Q: Which surface does this 84-residue minibinder cover on its target, the archaeal large ribosomal subunit protein uL29?

Target: MVLKASDVREMDYLERRRALVDLREELMMLYSTQTGGGVSDNPAKAKILRKQIARILTVINEEKQEQFEDEV

Starting binder: STKFEKVFNHMVEKKGMSEDEALKVLADLADDLRESVEAGNYDEARKILKEVGLDFEEMPDEEFVENVEKLIPQIEEAYRKAYQ

Predicted complex (target, then binder):
Amino acid sequence: MVLKASDVREMDYLERRRALVDLREELMMLYSTQTGGGVSDNPAKAKILRKQIARILTVINEEKQEQFEDEV
Amino acid sequence: STKFEKVFNHMVEKKGMSEDEALKVLADLADDLRESVEAGNYDEARKILKEVGLDFEEMPDEEFVENVEKLIPQIEEAYRKAYQ
Repeated sequence: MVLKASDVREMDYLERRRALVDLREELMMLYSTQTGGGVSDNPAKAKILRKQIARILTVINEEKQEQFEDEV
Repeated sequence: STKFEKVFNHMVEKKGMSEDEALKVLADLADDLRESVEAGNYDEARKILKEVGLDFEEMPDEEFVENVEKLIPQIEEAYRKAYQ
């Protein structure tokens, strides 16, 4: 299942960091796993994982910018 | 018992993390704390620490920063020992 930005916005800090750790480890396992099946064993899955990681990082960065602006 | 030990045990015991997951999350948390303190965003840093069982609500900012600056190297050392 692919996390939407709205799903990530409902998470608290710890939930977001746990999700990032899990996704980074899944991506690392995908890269370290080699099968005799081909050159691009699962390129679509790797792309989905990288997109999900980027989505979580984007939400984190957006909330940092909102906090700075509110402090003005 | 150090503040590092208190946070680590909180994450493993109350949040149900494995020790490996807790260390990796804490490494990210240490980076976030360093960034927040450097930016002067002490309210965000206090909120982050409260989620992992450390409440500095009544502590002045100067003393809070001293505690964060002691905690960060403890996290980084624990991570280095586990993965070096």

A: A mostly helical face, where the target's Tyr13, Leu14 and Val21 lie among charged residues such as Arg17, Arg18, Arg24, Glu25 and Lys64. The binder meets it mainly with helices 2 and 3. All structures and outcomes here are computed, not measured, so real binding may differ.

Q: Is H10F+Y79K worth making? The binder's His10 in helix 1 and Tyr79 in helix 4 have no stable target contact.

A: Not for binding; no change is expected. Phe10 reaches the target's Leu14, Lys79 finds no partner, and a hydrogen bond to Leu14's backbone is lost elsewhere. The start remains the working design.

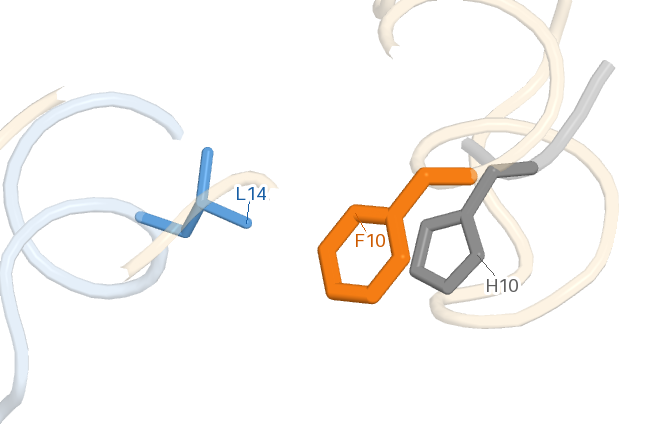
H10F beside the target's Leu14, with the old side chain gray, the new one orange and target residues blue. Dashes in these pictures mark polar contacts in a single prediction; a bond that most other predictions lack is treated as absent in the text.

Q: Asp20 in helix 2 sits near the target's Glu25, while Glu51 in helix 3 touches the target's Asp12 and Tyr13 and hydrogen-bonds to the backbone of Tyr13 and Leu14. Does D20E+E51K compromise binding?

A: Yes, predicted binding weakens. The binder shifts, placing Lys51 against the target's Tyr13 and Lys64, with Glu20 unengaged. Binder Asp32 loses its hydrogen bond to Tyr13, which may contribute.

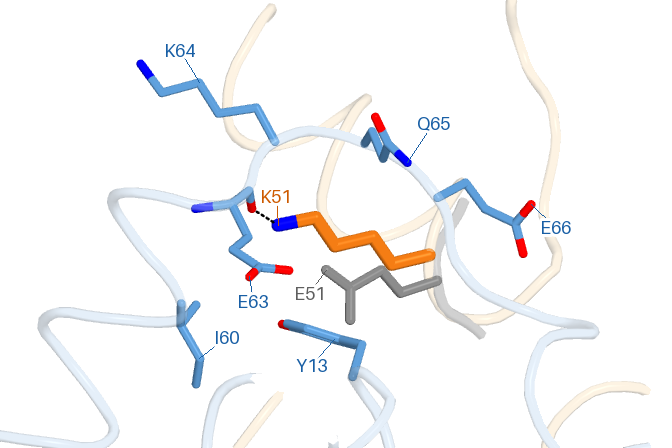
E51K near the target's Tyr13 and Lys64, with the old binder laid onto the new pose.

Q: Lys15 in helix 1 rests on the target's Leu14, and Glu21 in helix 2 forms a salt bridge with the target's Arg18. Tell me plainly whether K15S+E21L helps or harms.

A: Neither, by the prediction. Ser15 keeps a backbone hydrogen bond to Arg18, and Leu21 lies against the target's Arg18 and Val21. Nonpolar contact may offset the lost bridge.

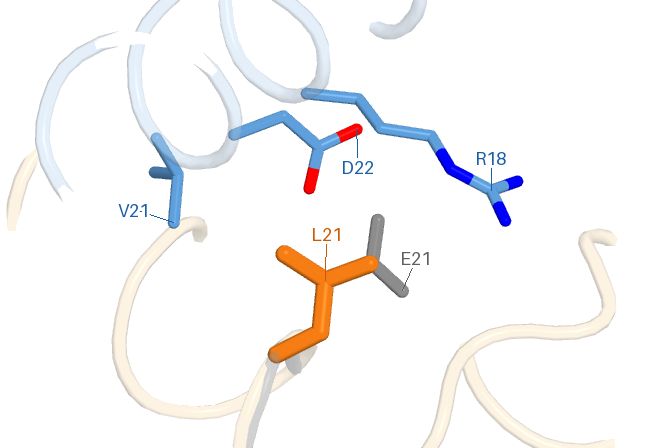
E21L beside the target's Arg18, Val21 and Asp22.

Q: In helix 2, Val25 nestles among the target's Arg17, Arg18 and Val21, and Ala39 grazes its Phe68. Does V25K+A39F improve recognition?

A: No, predicted recognition is far worse, with no reliable placement of the binder. Lysine between two arginines plausibly brings crowding and repulsion, though the bulky Phe39 could also matter.

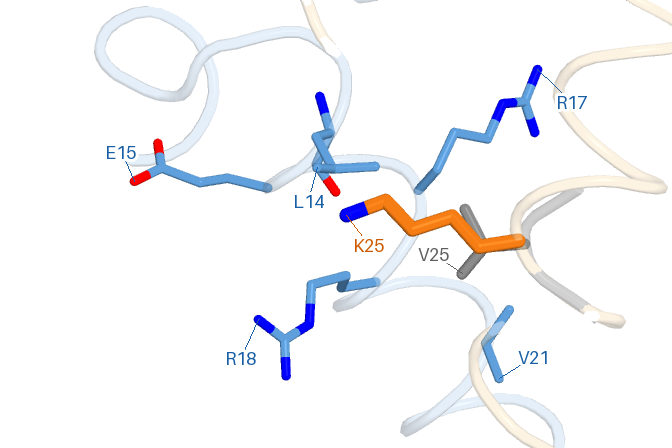
V25K laid onto the earlier pose, near the target's Arg17, Arg18 and Val21.

Q: Can E51H+V52Y be regarded as beneficial? In helix 3, Glu51 holds the target's backbone and Val52 touches its Leu14.

A: No, it is predicted to be severely detrimental. The binder's position becomes too uncertain to read contacts from. Tyrosine may be too large beside Leu14, but its effect is not isolated.

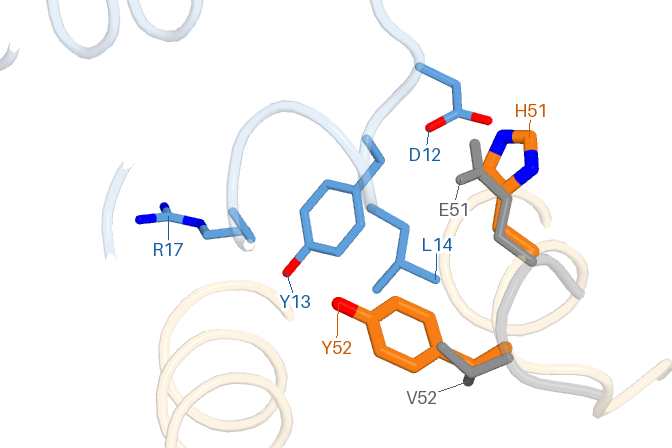
E51H+V52Y laid onto the earlier pose, near the target's Asp12, Tyr13 and Leu14.

Q: Loop residue Asn41 skims the target's Gln67, Phe68 and Glu71, and Glu44 in helix 3 hydrogen-bonds to that Gln67. Is N41K+E44F worth it?

A: Probably, yes. A gain in binding is predicted, and this becomes the working design. Phe44 lies against the target's Tyr13, Glu63, Lys64 and Gln67, while Lys41 touches Phe68 and hydrogen-bonds to its backbone. Binder Lys47 also gains a salt bridge to Glu63. The ring probably buries more surface than glutamate, though either swap could supply the gain.

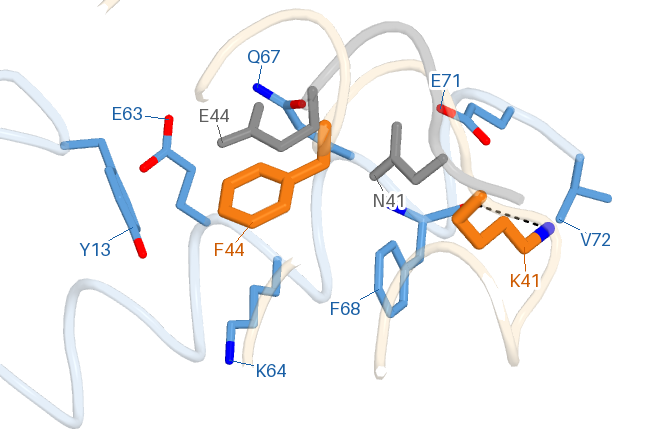
N41K+E44F among the target's Tyr13, Glu63, Lys64, Gln67 and Phe68.

Q: In helix 2, Glu21 and Glu35 pair with the target's Arg18 and Lys64, respectively. Does E21D+E35D compromise binding?

A: No, it is predicted to match the working design. Asp35 keeps its bridge, while Asp21 loses Arg18 and sits near the target's acidic Asp22 and Glu25. The Arg18 bridge again looks dispensable.

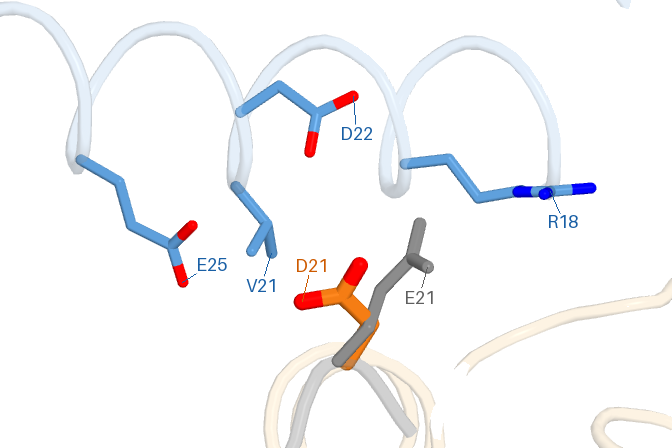
E21D near the target's Arg18, Asp22 and Glu25.

Q: Asp32 in helix 2 hydrogen-bonds to the target's Tyr13 and bridges its Arg17 and Lys64; binder Lys41 holds the target's Phe68. Does D32Y+K41Y help or harm?

A: It harms predicted binding greatly, leaving no dependable arrangement of the pair. Tyrosine cannot replace a compact negative charge between two positive ones, a likely cause, although Tyr41 may share the blame.

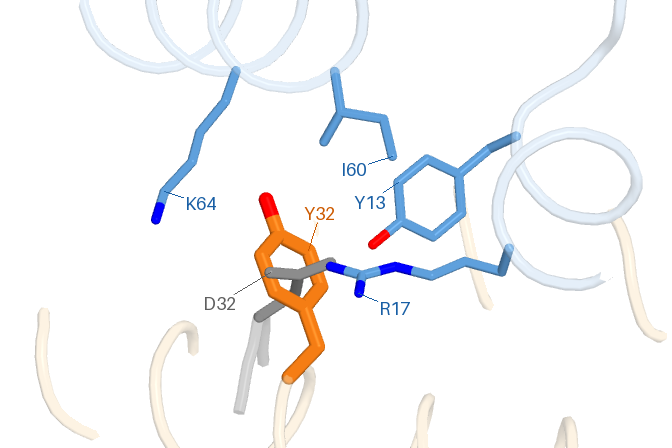
D32Y among the target's Tyr13, Arg17, Ile60 and Lys64.

Q: Ser36 in helix 2 touches the target's Phe68, and binder Glu51 still holds the backbone beside the target's Asp12. Does S36A+E51K improve recognition?

A: No, modelled recognition is unaffected. Ala36 keeps the Phe68 contact, and Lys51 exchanges the backbone bonds for a salt bridge with Asp12, perhaps an even trade. Lysine is tolerated here, so it may not alone explain the loss with D20E+E51K.

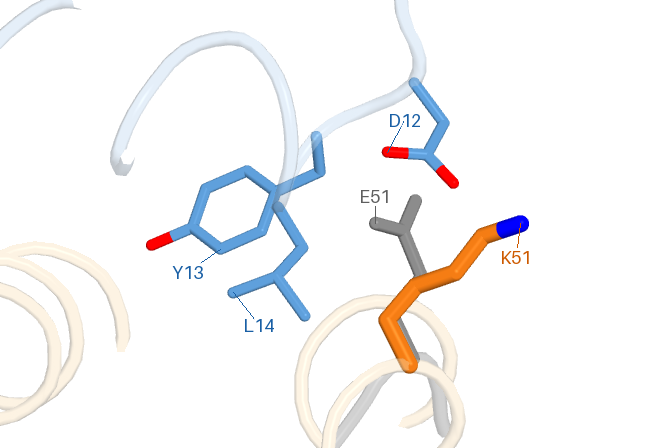
E51K beside the target's Asp12, Tyr13 and Leu14.

Q: Phe4 in helix 1 has no lasting target contact, while Lys24 in helix 2 touches the target's Val21 and pairs with its Glu25. Is F4E+K24E beneficial?

A: No, it is expected to be detrimental. Glu24 still touches Val21 but faces Glu25 with a like charge, probably turning attraction into repulsion. Glu4 stays off the target, though it might unsettle the binder's fold.

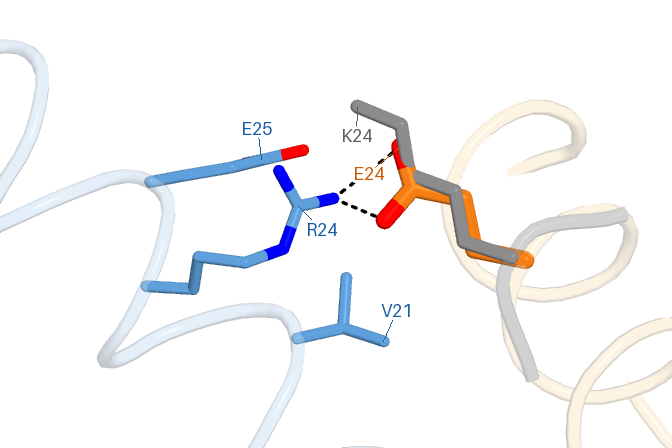
K24E near the target's Val21, Arg24 and Glu25.

Q: Asp28 in helix 2 bridges the target's Arg17 and Arg24, and Ile48 in helix 3 touches the target's Tyr13. Is D28E+I48L worthwhile?

A: Probably not; binding is predicted to fall. Glu28 bridges only Arg17. Leu48 keeps Tyr13, but binder Phe44 loses the target's Tyr13 and Lys64. Either conservative swap may disturb a close fit.

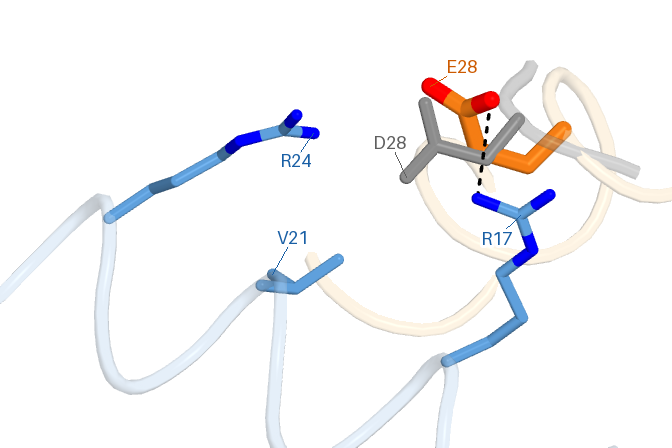
D28E beside the target's Arg17, Val21 and Arg24.

Q: Ala27 in helix 2 has no regular target partner, and binder Val52 rests on the target's Leu14. Does A27N+V52A compromise binding?

A: No, it is a predicted improvement, and both swaps join the working design. Ala52 keeps Leu14, and Asn27 stays unengaged. Binder Met11 now reaches Leu14 too, and Lys15 bridges the target's Asp12 and Glu15. A smaller residue at 52 may let helix 1 settle closer, though the swaps are not separated.

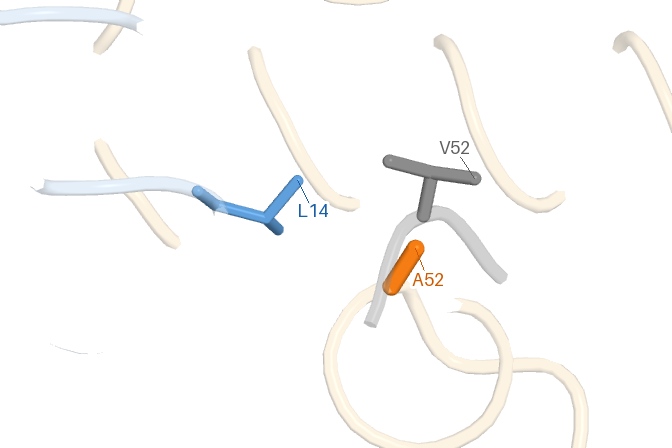
V52A beside the target's Leu14.

Q: Binder Glu21 pairs with the target's Arg18 but lies near its Asp22, and Asp43 in helix 3 brushes the target's Gln67. Plainly, does E21Q+D43K help or harm?

A: It helps, by the prediction, and both swaps carry forward. Gln21 still touches Arg18 and hydrogen-bonds to Asp22. Lys43 meets the target's Gln67, Asp70 and Glu71, and binder residues 42 and 43 make backbone hydrogen bonds to Glu71. Both swaps remove negative charge near target acids, which probably helps.

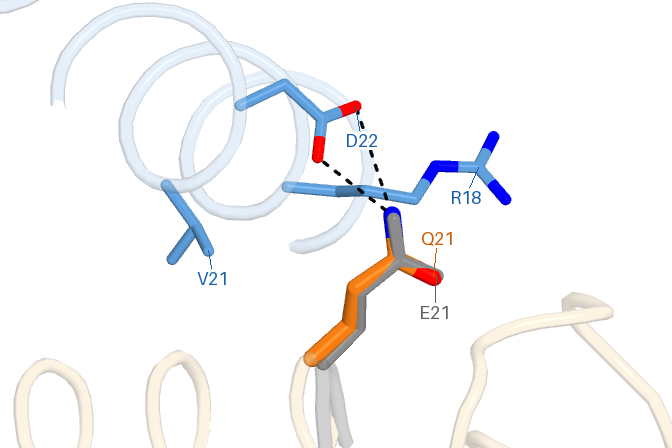
E21Q near the target's Arg18, Val21 and Asp22.

Q: In helix 1, Lys6 has no stable contact and His10 only grazes the target's Leu14. Does K6R+H10Y improve recognition?

A: No, recognition is expected to stay level. Arg6 remains unengaged and Tyr10 scarcely reaches Leu14, so both seem peripheral.

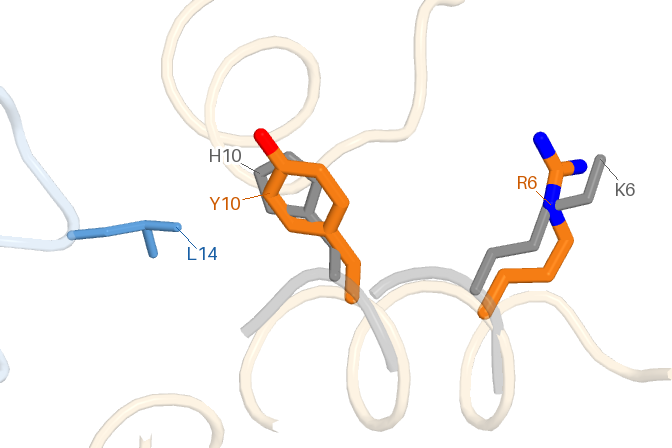
K6R+H10Y with the target's Leu14.

Q: Binder Asp28 bridges the target's Arg17 and Arg24, while Glu51 bonds to the target's Tyr13 backbone, near its Asp12 and Glu63. Can D28L+E51Q be considered beneficial?

A: No, it is detrimental in the prediction. Leu28 touches Arg17 but forms neither salt bridge, while Gln51 keeps the backbone bond and touches Asp12. The lost bridges are the likelier cause.

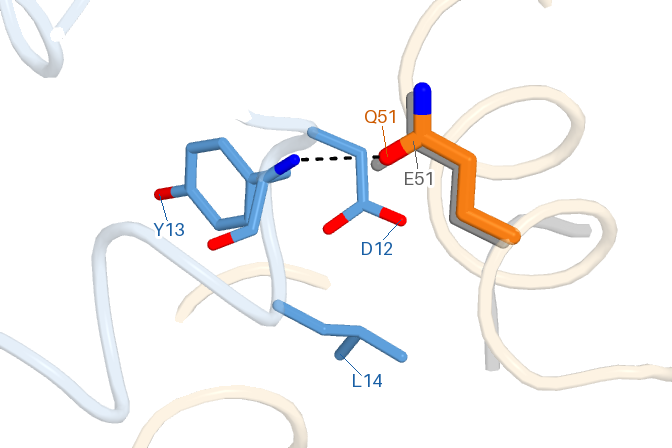
E51Q beside the target's Asp12, Tyr13 and Leu14.

Q: Is E51Q+K70V worth it? It changes the same Glu51, plus Lys70 in helix 4, which has no consistent target contact.

A: Not for binding; no change is expected. Gln51 again holds the target's Tyr13 backbone and touches its Asp12, while Val70 adds no contact. This points to D28L as the source of the previous loss.

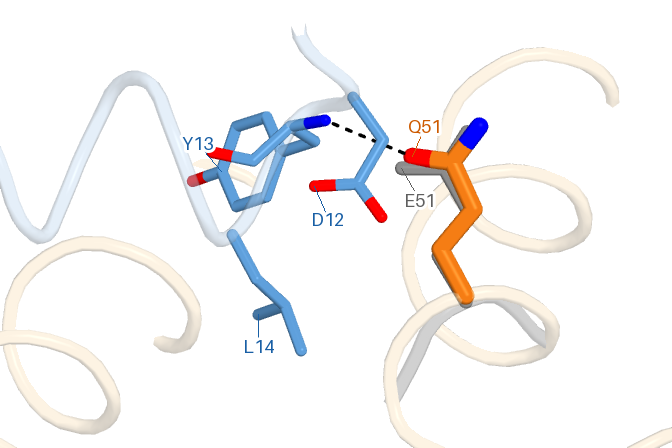
E51Q with the target's Asp12, Tyr13 and Leu14.

Q: Does E51Q+K81E compromise binding? Lys81, also in helix 4, likewise lacks a target partner.

A: No, it is predicted to match the working design. Gln51 repeats its contacts and Glu81 makes no stable one. Removing the charge at 51 apparently offers little.

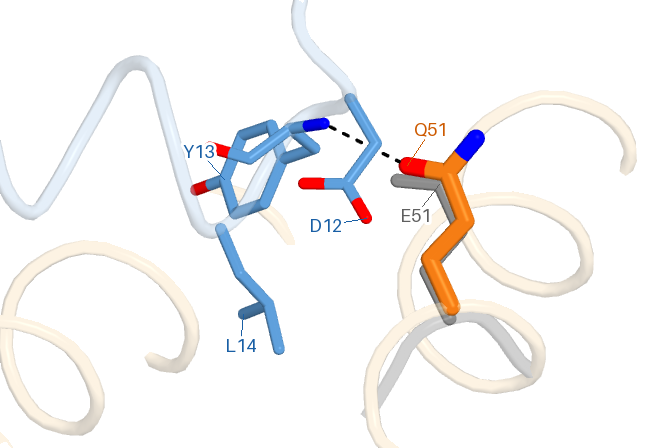
E51Q near the target's Asp12, Tyr13 and Leu14.

Q: Binder Glu35 pairs with the target's Lys64, and Ala52 touches the target's Leu14. Does E35R+A52S help or harm?

A: Neither, really, as modelled. The small Ser52 keeps Leu14. Arg35 hardly meets Lys64, and binder Asp32 also loses its bridge to that lysine. The contacts do not explain why these losses are tolerated.

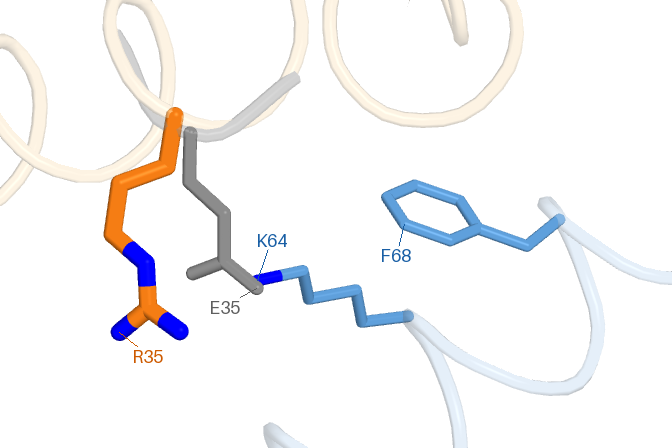
E35R near the target's Lys64 and Phe68.

Q: Ser36 and Ala39 in helix 2 both lightly brush the target's Phe68. Does S36L+A39G improve recognition?

A: No, predicted recognition worsens sharply. Leu36 grazes the target's Lys64 and Gly39 its Phe68, while binder Lys15 and Met17 lose the target's Leu14. The local contacts explain little; added bulk or a helix loosened by glycine might be responsible.

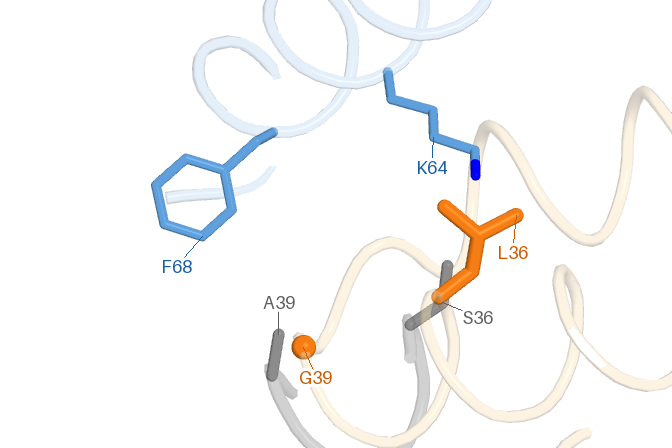
S36L+A39G beside the target's Lys64 and Phe68.

Q: Which design comes out best overall?

A: The one carrying E21Q+A27N+N41K+D43K+E44F+V52A, predicted to bind far better than the start, with a confidently modelled interface.

Its sequence: STKFEKVFNHMVEKKGMSEDQALKVLNDLADDLRESVEAGKYKFARKILKEAGLDFEEMPDEEFVENVEKLIPQIEEAYRKAYQ

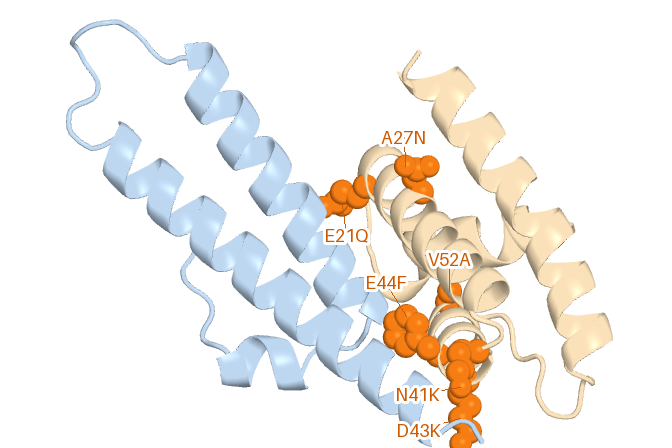
The final complex, with the target pale blue, the binder pale orange and side chains that differ from the start as orange spheres.

Q: What does this target want from a binder?

A: In helix 2, the predictions favor aspartates at 28 and 32 facing the target's Arg17, Arg24 and Tyr13, a compact nonpolar residue at 25, and lysine at 24 opposite the target's Glu25. In helix 3, they favor phenylalanine at 44 and isoleucine at 48 against Tyr13, and a small residue at 52 beside the target's Leu14. Lysines at 41 and 43 suit the target's acidic end, and glutamine at 21 suits its Asp22. Binder positions 10, 35 and 51 allow some variety.

The predictions disfavor designs that remove or lengthen the acid at 28, reverse the charge at 24, put lysine at 25, or add bulk at 32, 36 or 52. Because the swaps come in pairs, each single-position preference remains an inference.